# Nanobody substitutions against a type IV secretion system protein

Target, a type IV secretion system protein: MPAAVAGLLSVVAERGGACLVAGPRGAGKTTTLGALLWELPHEVRTILIEDTPELPAASLQSDGRDVQALRTASGDGPSVNATEALRTALRLGEGALAVGEVRGEEASVLYEAMRVGGGDGAVLGTIHGNGPNAVQERLVSDLGVPVQSFAVTDLVVTLAPPTSEHGRGIASIAEIVSHSDDVTFEMLYERNGSTATATGRLERGNSRLVESLAAPGESYAEVLDAIETRTEQFEESVAVKTRGNEPHTDEVQP

Starting nanobody, numbered sequentially along the chain: DVQLQESGGGSVQAGGSLTLSCTASGLRFGYYSYGWYRQAPGKERELIATIISPTSTKYKDSVQGRFIITRDNTGDNTKSTVTLQMNRLKPEDTAVYYCNTYRYRNKEETWGQGTRVTVSS

Structure prediction before any mutation:
Amino acid sequence: MPAAVAGLLSVVAERGGACLVAGPRGAGKTTTLGALLWELPHEVRTILIEDTPELPAASLQSDGRDVQALRTASGDGPSVNATEALRTALRLGEGALAVGEVRGEEASVLYEAMRVGGGDGAVLGTIHGNGPNAVQERLVSDLGVPVQSFAVTDLVVTLAPPTSEHGRGIASIAEIVSHSDDVTFEMLYERNGSTATATGRLERGNSRLVESLAAPGESYAEVLDAIETRTEQFEESVAVKTRGNEPHTDEVQP
Amino acid sequence: DVQLQESGGGSVQAGGSLTLSCTASGLRFGYYSYGWYRQAPGKERELIATIISPTSTKYKDSVQGRFIITRDNTGDNTKSTVTLQMNRLKPEDTAVYYCNTYRYRNKEETWGQGTRVTVSS
Repeated sequence: MPAAVAGLLSVVAERGGACLVAGPRGAGKTTTLGALLWELPHEVRTILIEDTPELPAASLQSDGRDVQALRTASGDGPSVNATEALRTALRLGEGALAVGEVRGEEASVLYEAMRVGGGDGAVLGTIHGNGPNAVQERLVSDLGVPVQSFAVTDLVVTLAPPTSEHGRGIASIAEIVSHSDDVTFEMLYERNGSTATATGRLERGNSRLVESLAAPGESYAEVLDAIETRTEQFEESVAVKTRGNEPHTDEVQP
Repeated sequence: DVQLQESGGGSVQAGGSLTLSCTASGLRFGYYSYGWYRQAPGKERELIATIISPTSTKYKDSVQGRFIITRDNTGDNTKSTVTLQMNRLKPEDTAVYYCNTYRYRNKEETWGQGTRVTVSS
């Protein structure tokens, strides 16, 4: 993941944005969602909803974070379905919400809660779909989410599978721009070869997402500065790790 | 719902210091920014200090270096105390001071009732 993309997603997660990670099976959606959970403010309570425990709940809890995992199942034994788990999370008034995969009736409940402001923090999830148009079709056409509810989504991050021409990675990052009865997708990042590169929409001052992330008294440019600051922190972290991981030394020892 | 109560206002001579306190209760486990505004007689309310995120603050130029906003959230995420330390006060700082919270998710602002600060020459 490019440091600039990580910086953007970190600020979105920190400021309570709604983000879907999309892609086919094996594209790395759950891994990407797990990384985003680490970007949530440490003080924010997070409810994880998943049927198979793949997200790093135990690691986050060991870091002192208030994380509660609700496991769903369609099997025998004491469990709840995804819709019931989600309603429980919303009644508790929890800060951030992460849904391991959005695929059924819970989509309508999730989006209705997001539209009326039921959750206070970030809403993160994965969904099958090759790009934002496929995600819209699945949520709106297949699962019955109203377009106006879907429009509350801030970002669709689309992942490319390992079998793609340039391998696994970010294929695109789109923001959603709503119109009276429809939405359009405006790209913030697009894949150029093996790497996602900025389209310029952020830098030109045109991002509706950046506008929406601003606190009272904060300018568009200051939100971009916050993203750049986080980007630099990711770049510094990589540089320190590379310097400490010289191949002739410690990592090869059992 | 969120409730804010300011305290610490009063009268002080120019050059003095005051500490304003804002107790926020009924916070959800969510994302908020916190601010102090002031309204001088005959003027519009103005934003003077903001905690934008746990790592970012912003000040109006007229108070930069003299005022310090801090937040103390020890152990109970439904409550928070936001403090404005005001140093080297000037007569121009005379105003009613208001605490504000902003909830990012639904863009909802909540305001306190205000606390009066008078700085005499």

Every structure, and every gain, loss or tie in binding, is computed rather than measured.

## Trial 1

Are Gly30Phe in CDR1 and Pro54Tyr in CDR2 likely to harm binding?

Result: No, they are predicted to help, and both enter the running best. Gly30 and Pro54 only graze the target, whereas Phe30 rests against target Val44 and Tyr54 against target Glu14 and Pro41. The added ring surface may outweigh the lost salt bridge from binder Arg71 to target Glu43.

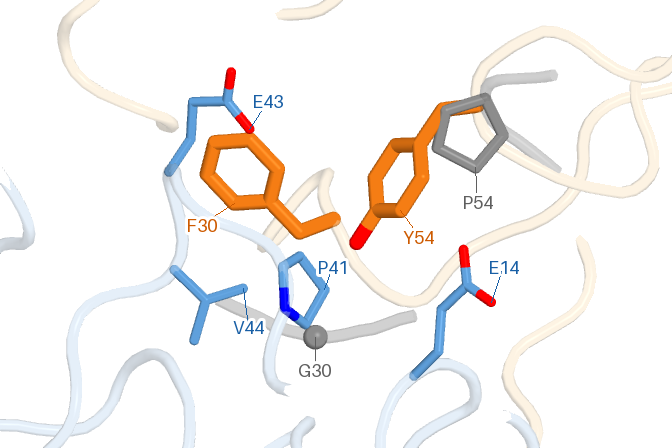
Gly30Phe and Pro54Tyr near target Glu14, Pro41 and Val44, with old side chains gray, new ones orange and target residues blue. Each close-up shows one of several predicted models, with close polar atoms joined by dashes; the description keeps to bonds found in a majority of the models.

## Trial 2

Could Tyr104Pro and Glu109Gln, both in CDR3, cost the binder some grip?

Result: Yes, the predicted grip loosens, and neither is kept. Tyr104 lies against target Gly16, Gly17 and Leu213 and hydrogen-bonds to Asp154 and Ser212, while Glu109 touches target Pro216. Neither replacement holds a steady contact. Losing the large ring is the likelier cause.

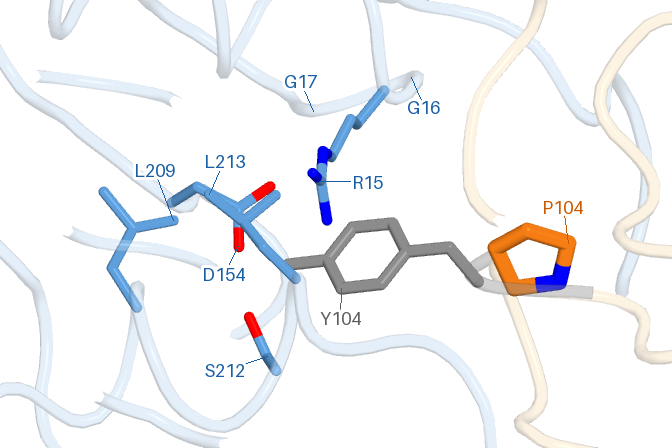
Tyr104Pro near target Gly16, Asp154, Ser212 and Leu213.

## Trial 3

After Tyr32Asn in CDR1 and Tyr104Glu, does binding go down?

Result: Yes, predicted binding falls sharply, so both are dropped. Tyr32 lies against target Asp120, and Tyr104 reaches target Asp154. The variant has no reliable placement, so its contacts cannot be read, but glutamate might be repelled by Asp154.

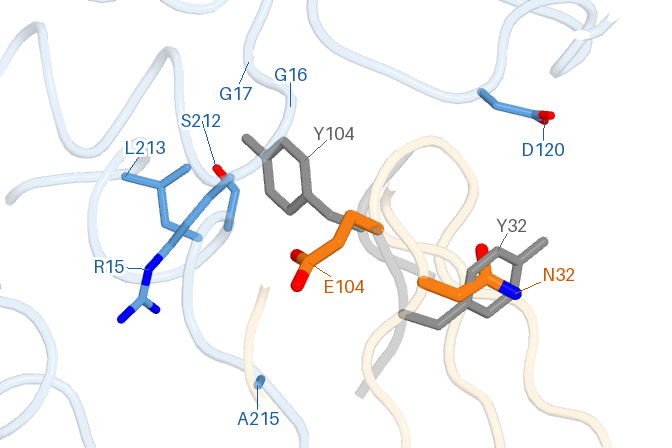
Tyr32Asn and Tyr104Glu with target Gly16, Asp120 and Leu213.

## Trial 4

What would you expect from Tyr31Lys in CDR1 with Tyr102Glu in CDR3?

Result: Expect much weaker binding; the running best stands. Lys31 hydrogen-bonds to the target's Gly121 backbone but gives up the tyrosine's contacts with Glu14, Arg15, Val44 and Gly95. Glu102 keeps target Pro216 and loses Ala215. Flexible, charged side chains probably cover these surfaces less well than rings.

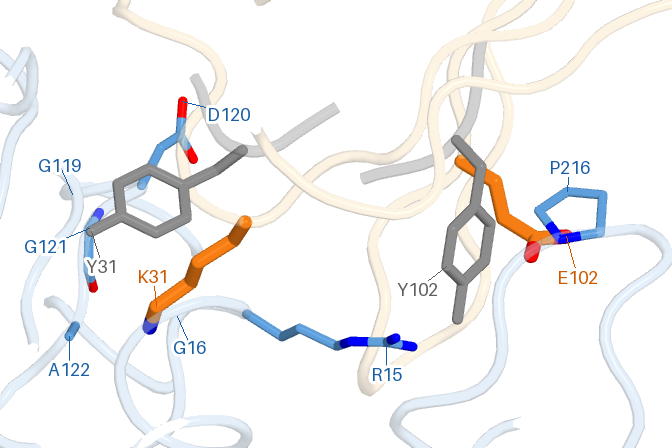
Tyr31Lys and Tyr102Glu near target Arg15, Gly121 and Pro216.

## Trial 5

With Arg103Pro and Arg105Thr in CDR3, is binding tightened or loosened?

Result: Greatly loosened, by prediction, and the pair is discarded. Arg103 forms a salt bridge with target Asp120, and Arg105 hydrogen-bonds to the target backbone at Gly16 and Gly121. No dependable bound structure emerges without them. Lost charge and reach could be responsible, as could proline distorting the loop.

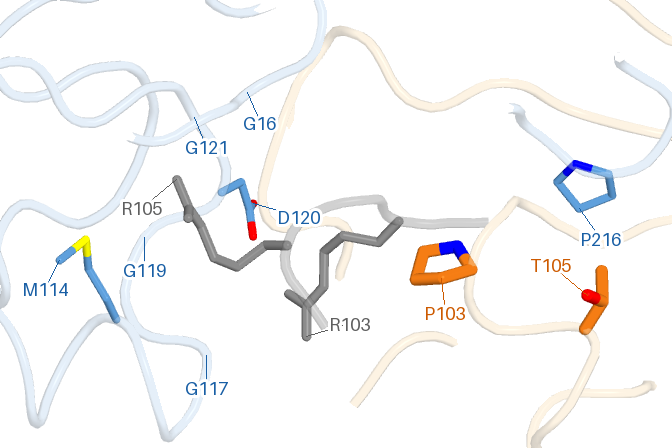
Arg103Pro and Arg105Thr with target Gly16, Asp120 and Gly121.

## Trial 6

Is the Tyr31Phe, Tyr104Phe variant a stronger or weaker binder than the running best?

Result: Stronger, as modelled, and both substitutions carry forward. Phe31 keeps most of the tyrosine's contacts, trading target Asp120 for Ala122. Phe104 gives up the hydrogen bonds to target Asp154 and Ser212 and sits against Arg15, Leu213 and Ala215. Binder Phe30 also gains target Arg45, Glu94 and Gly95. Ring packing seems to matter more here than the hydroxyls.

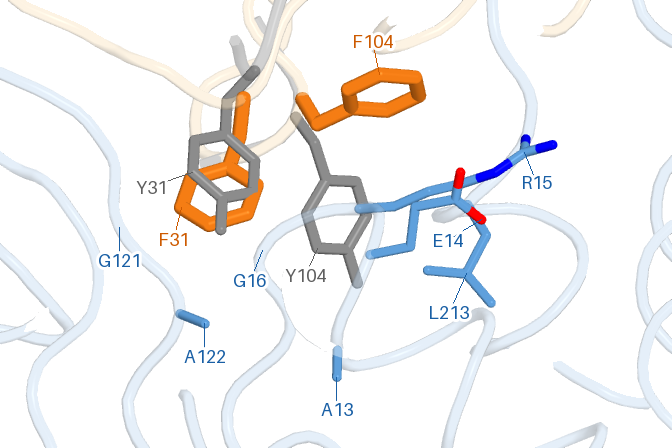
Tyr31Phe and Tyr104Phe near target Arg15, Ala122 and Leu213.

## Trial 7

Are Ser33Pro in CDR1 and Tyr54His likely to be harmful?

Result: Yes, they are predicted to weaken binding and are set aside. Pro33 settles against target Ala215, which serine only brushes, but His54 loses the tyrosine's hold on target Pro41 and Glu43. Binder Phe30 also leaves target Val44, Arg45 and Glu94. These losses plausibly outweigh the gain.

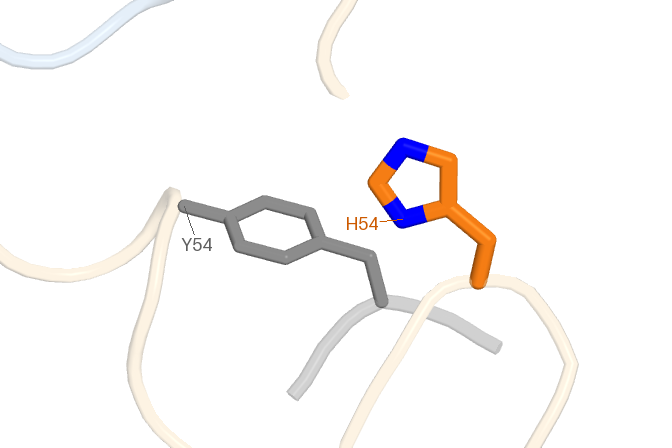
Tyr54His, with no target residue close enough to be drawn.

## Trial 8

Could Tyr54Lys and Phe104Tyr cost the binder some of its hold?

Result: Yes, the computed hold slackens, and neither stays. Tyr104 touches the same target residues as phenylalanine, while Lys54 loses target Pro41 and Glu43 despite a charge complementary to the glutamate. Binder Phe30 again sheds contacts. This points toward position 54, without isolating it.

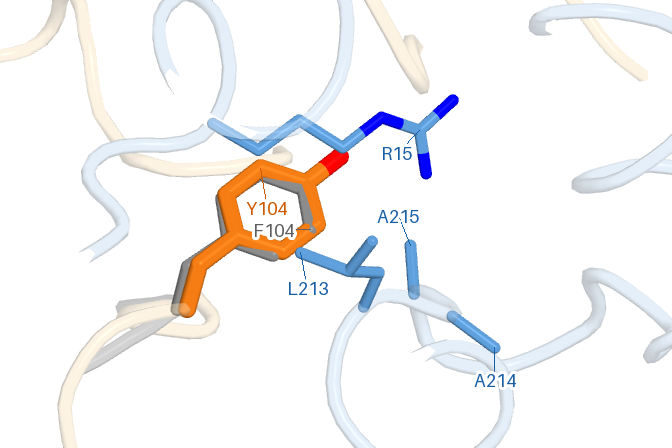
Phe104Tyr beside target Arg15, Leu213 and Ala215.

## Trial 9

After Ser53Thr and Ser56Arg in CDR2, does binding drop?

Result: No, it is predicted to rise, and this becomes the running best. Ser53 simply touches target Glu14; threonine hydrogen-bonds to it and reaches Arg15. Binder Thr55 also gains a hydrogen bond to that glutamate. Ser56 has no steady partner, but arginine forms a salt bridge with Asp225 and meets Ala226 on a target helix. These gains apparently outweigh any repulsion from nearby target Arg15.

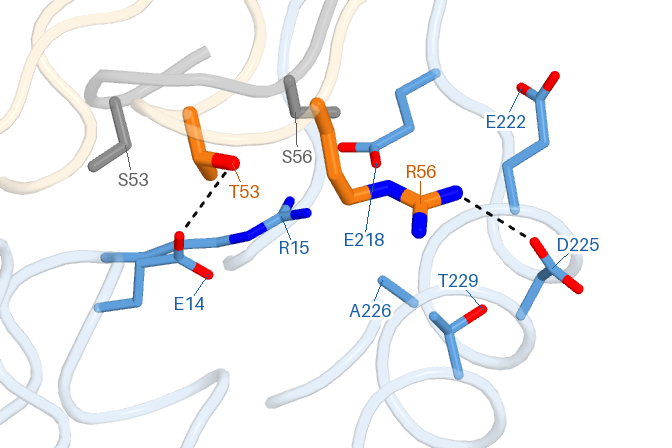
Ser53Thr and Ser56Arg near target Glu14, Arg15, Asp225 and Ala226.

## Trial 10

What would you expect from Tyr32His with Glu109Gln?

Result: Expect roughly unchanged binding, so the running best remains. His32 sits more firmly against target Asp120 than tyrosine does, while Gln109 loses a faint contact with target Pro216. Both positions appear peripheral, which also supports blaming Tyr104Pro in trial 2.

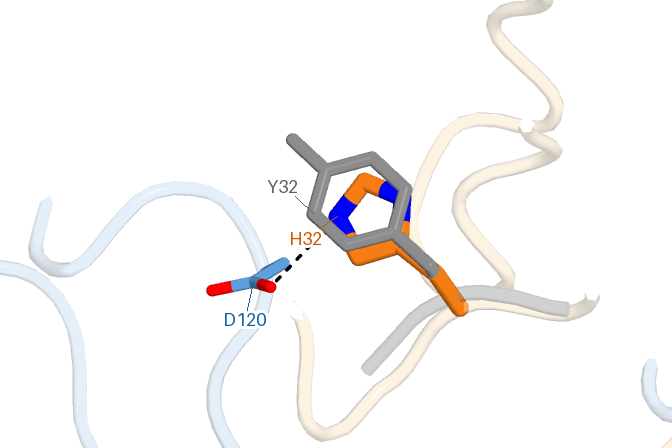
Tyr32His beside target Asp120.

## Trial 11

With Phe29Pro in CDR1 and Tyr32His, is binding tightened or loosened?

Result: Neither, by prediction, and they are not adopted. His32 again meets target Asp120. Neither phenylalanine nor proline at 29 steadily touches the target, which may explain why such a drastic swap is tolerated.

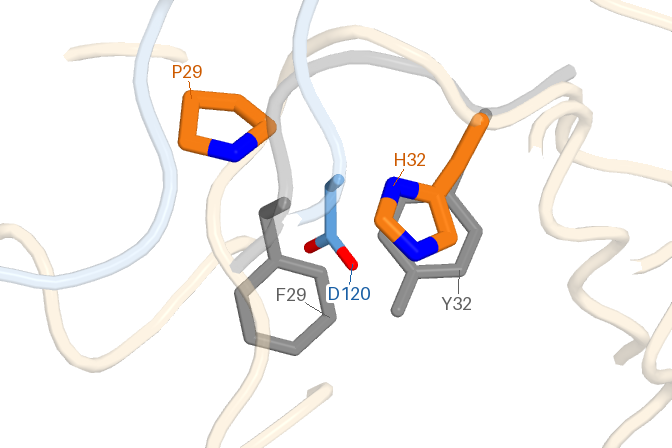
Phe29Pro and Tyr32His, with target Asp120.

## Trial 12

Is the variant with Arg28Asn in CDR1 and Tyr32His stronger or weaker than the running best?

Result: Its predicted binding is about on par, so nothing is kept. Arg28 skims target Glu94, and Asn28 skims target Asp120 instead. His32 repeats its Asp120 contact, which brings no net gain in any pairing tried.

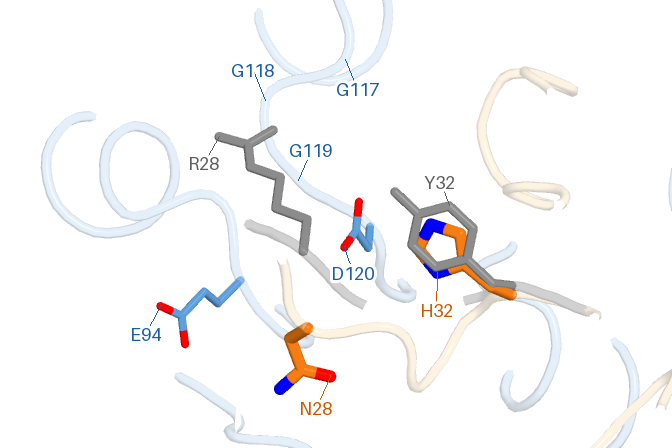
Arg28Asn and Tyr32His near target Glu94 and Asp120.

## Trial 13

Are Arg28Asn and Phe31Tyr likely to hurt binding?

Result: No, they are predicted to be neutral, and the running best holds. Asn28 now hydrogen-bonds to target Asp120 and the Glu94 backbone. Tyr31 gains target Asp120 but loses Arg15, Pro41 and Ala122. Either ring seems workable at 31, though gains and losses may be cancelling.

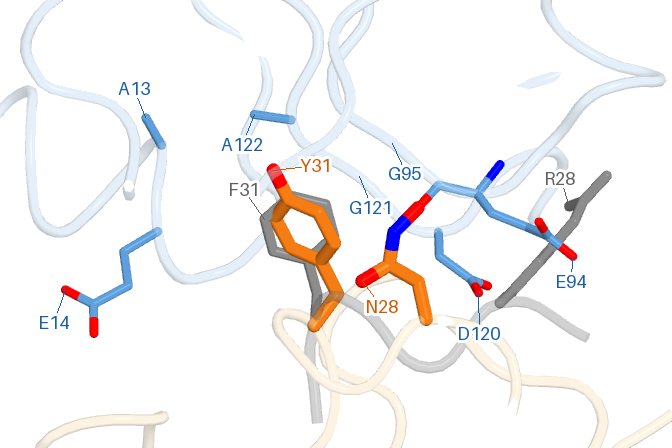
Arg28Asn and Phe31Tyr near target Glu14, Glu94 and Asp120.

## Trial 14

Could Arg56Pro and Glu109Pro loosen the binder's grip?

Result: Yes, the modelled grip loosens drastically, and both are rejected. Pro56 loses target Asp225 and Ala226, and Pro109 loses a marginal touch on target Pro216. The binder shifts, pulling its Phe31 off target Glu14, Arg15 and Gly16. The missing salt bridge may contribute, and either proline could strain its loop.

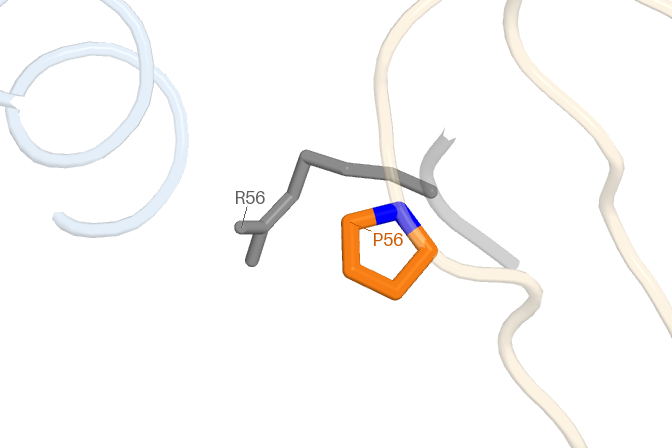
Arg56Pro, with no target residue near enough to be drawn.

## Trial 15

After Thr53Lys and Tyr102Val, does binding decline?

Result: Yes, steeply in the prediction, so neither is retained. Lys53 replaces threonine's hydrogen bond to target Glu14 with a salt bridge but loses Arg15. Val102 keeps target Pro216 but loses Ala215 and tyrosine's hydrogen bond to the Ala214 backbone. Binder Tyr54 also leaves target Pro41 and Glu43. Together with trial 4, this suggests that position 102 needs tyrosine's reach.

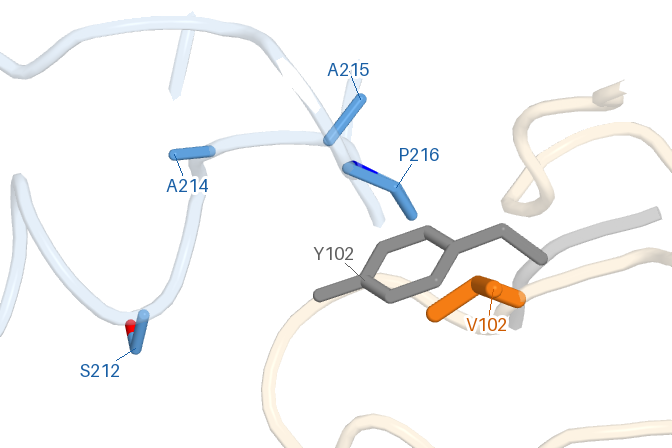
Tyr102Val near target Ala214, Ala215 and Pro216.

## Trial 16

What would you expect from Tyr54Ile with Thr55Arg in CDR2?

Result: Expect much the same binding; the running best is unchanged. Ile54 leaves target Pro41 and Glu43 and just brushes Glu14. Arg55 gives up threonine's hydrogen bond to target Glu14 and approaches the like-charged target Arg230. The contacts do not readily explain the tie, but Tyr54 appears replaceable in this setting.

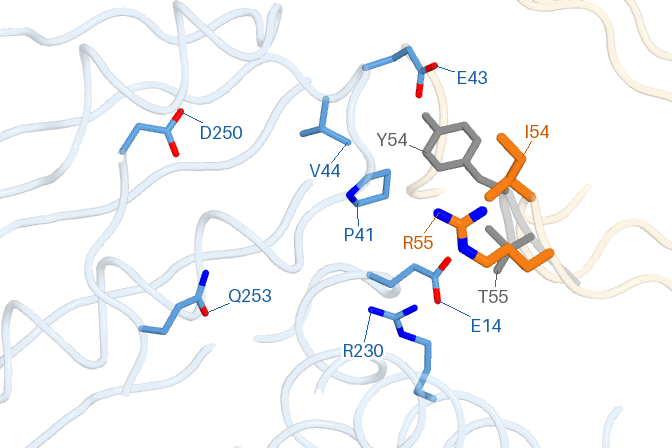
Tyr54Ile and Thr55Arg with target Glu14, Pro41, Glu43 and Arg230.

## What this target wants

The overall best comes from trial 9 and carries Gly30Phe, Tyr31Phe, Ser53Thr, Pro54Tyr, Ser56Arg and Tyr104Phe. It is predicted to bind far better than the start, with a confidently modelled interface.

Final sequence: DVQLQESGGGSVQAGGSLTLSCTASGLRFFFYSYGWYRQAPGKERELIATIITYTRTKYKDSVQGRFIITRDNTGDNTKSTVTLQMNRLKPEDTAVYYCNTYRFRNKEETWGQGTRVTVSS

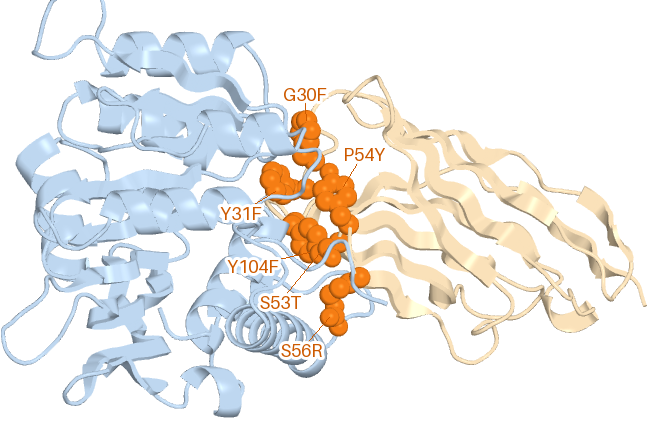
The final complex, with the target pale blue, the binder pale orange and side chains that differ from the start as orange spheres.

The predictions favor aromatic rings at the binder's core contacts: Phe30 against target Val44 and Gly95, Phe31 or tyrosine between target Arg15 and Gly121, Tyr102 along target Ala214 to Pro216, and Phe104 against target Leu213 and Ala215. Tyr54 is useful near target Pro41, but less essential.

Around these rings, they favor a small hydrogen-bonding side chain, Thr53, at target Glu14, and positive charges facing the target's acids: Arg56 to Asp225, Lys58 to Glu222, Arg103 to Asp120 and Arg105 to Asp154. Lys58 is never varied, and all substitutions come in pairs, so individual contributions remain inferences.

Binder positions 28, 29, 32 and 109 tolerate some changes without predicted benefit. The predictions argue against charged replacements for the rings at 31, 102 and 104, against histidine or lysine at 54, and against proline at 56, 103 or 104.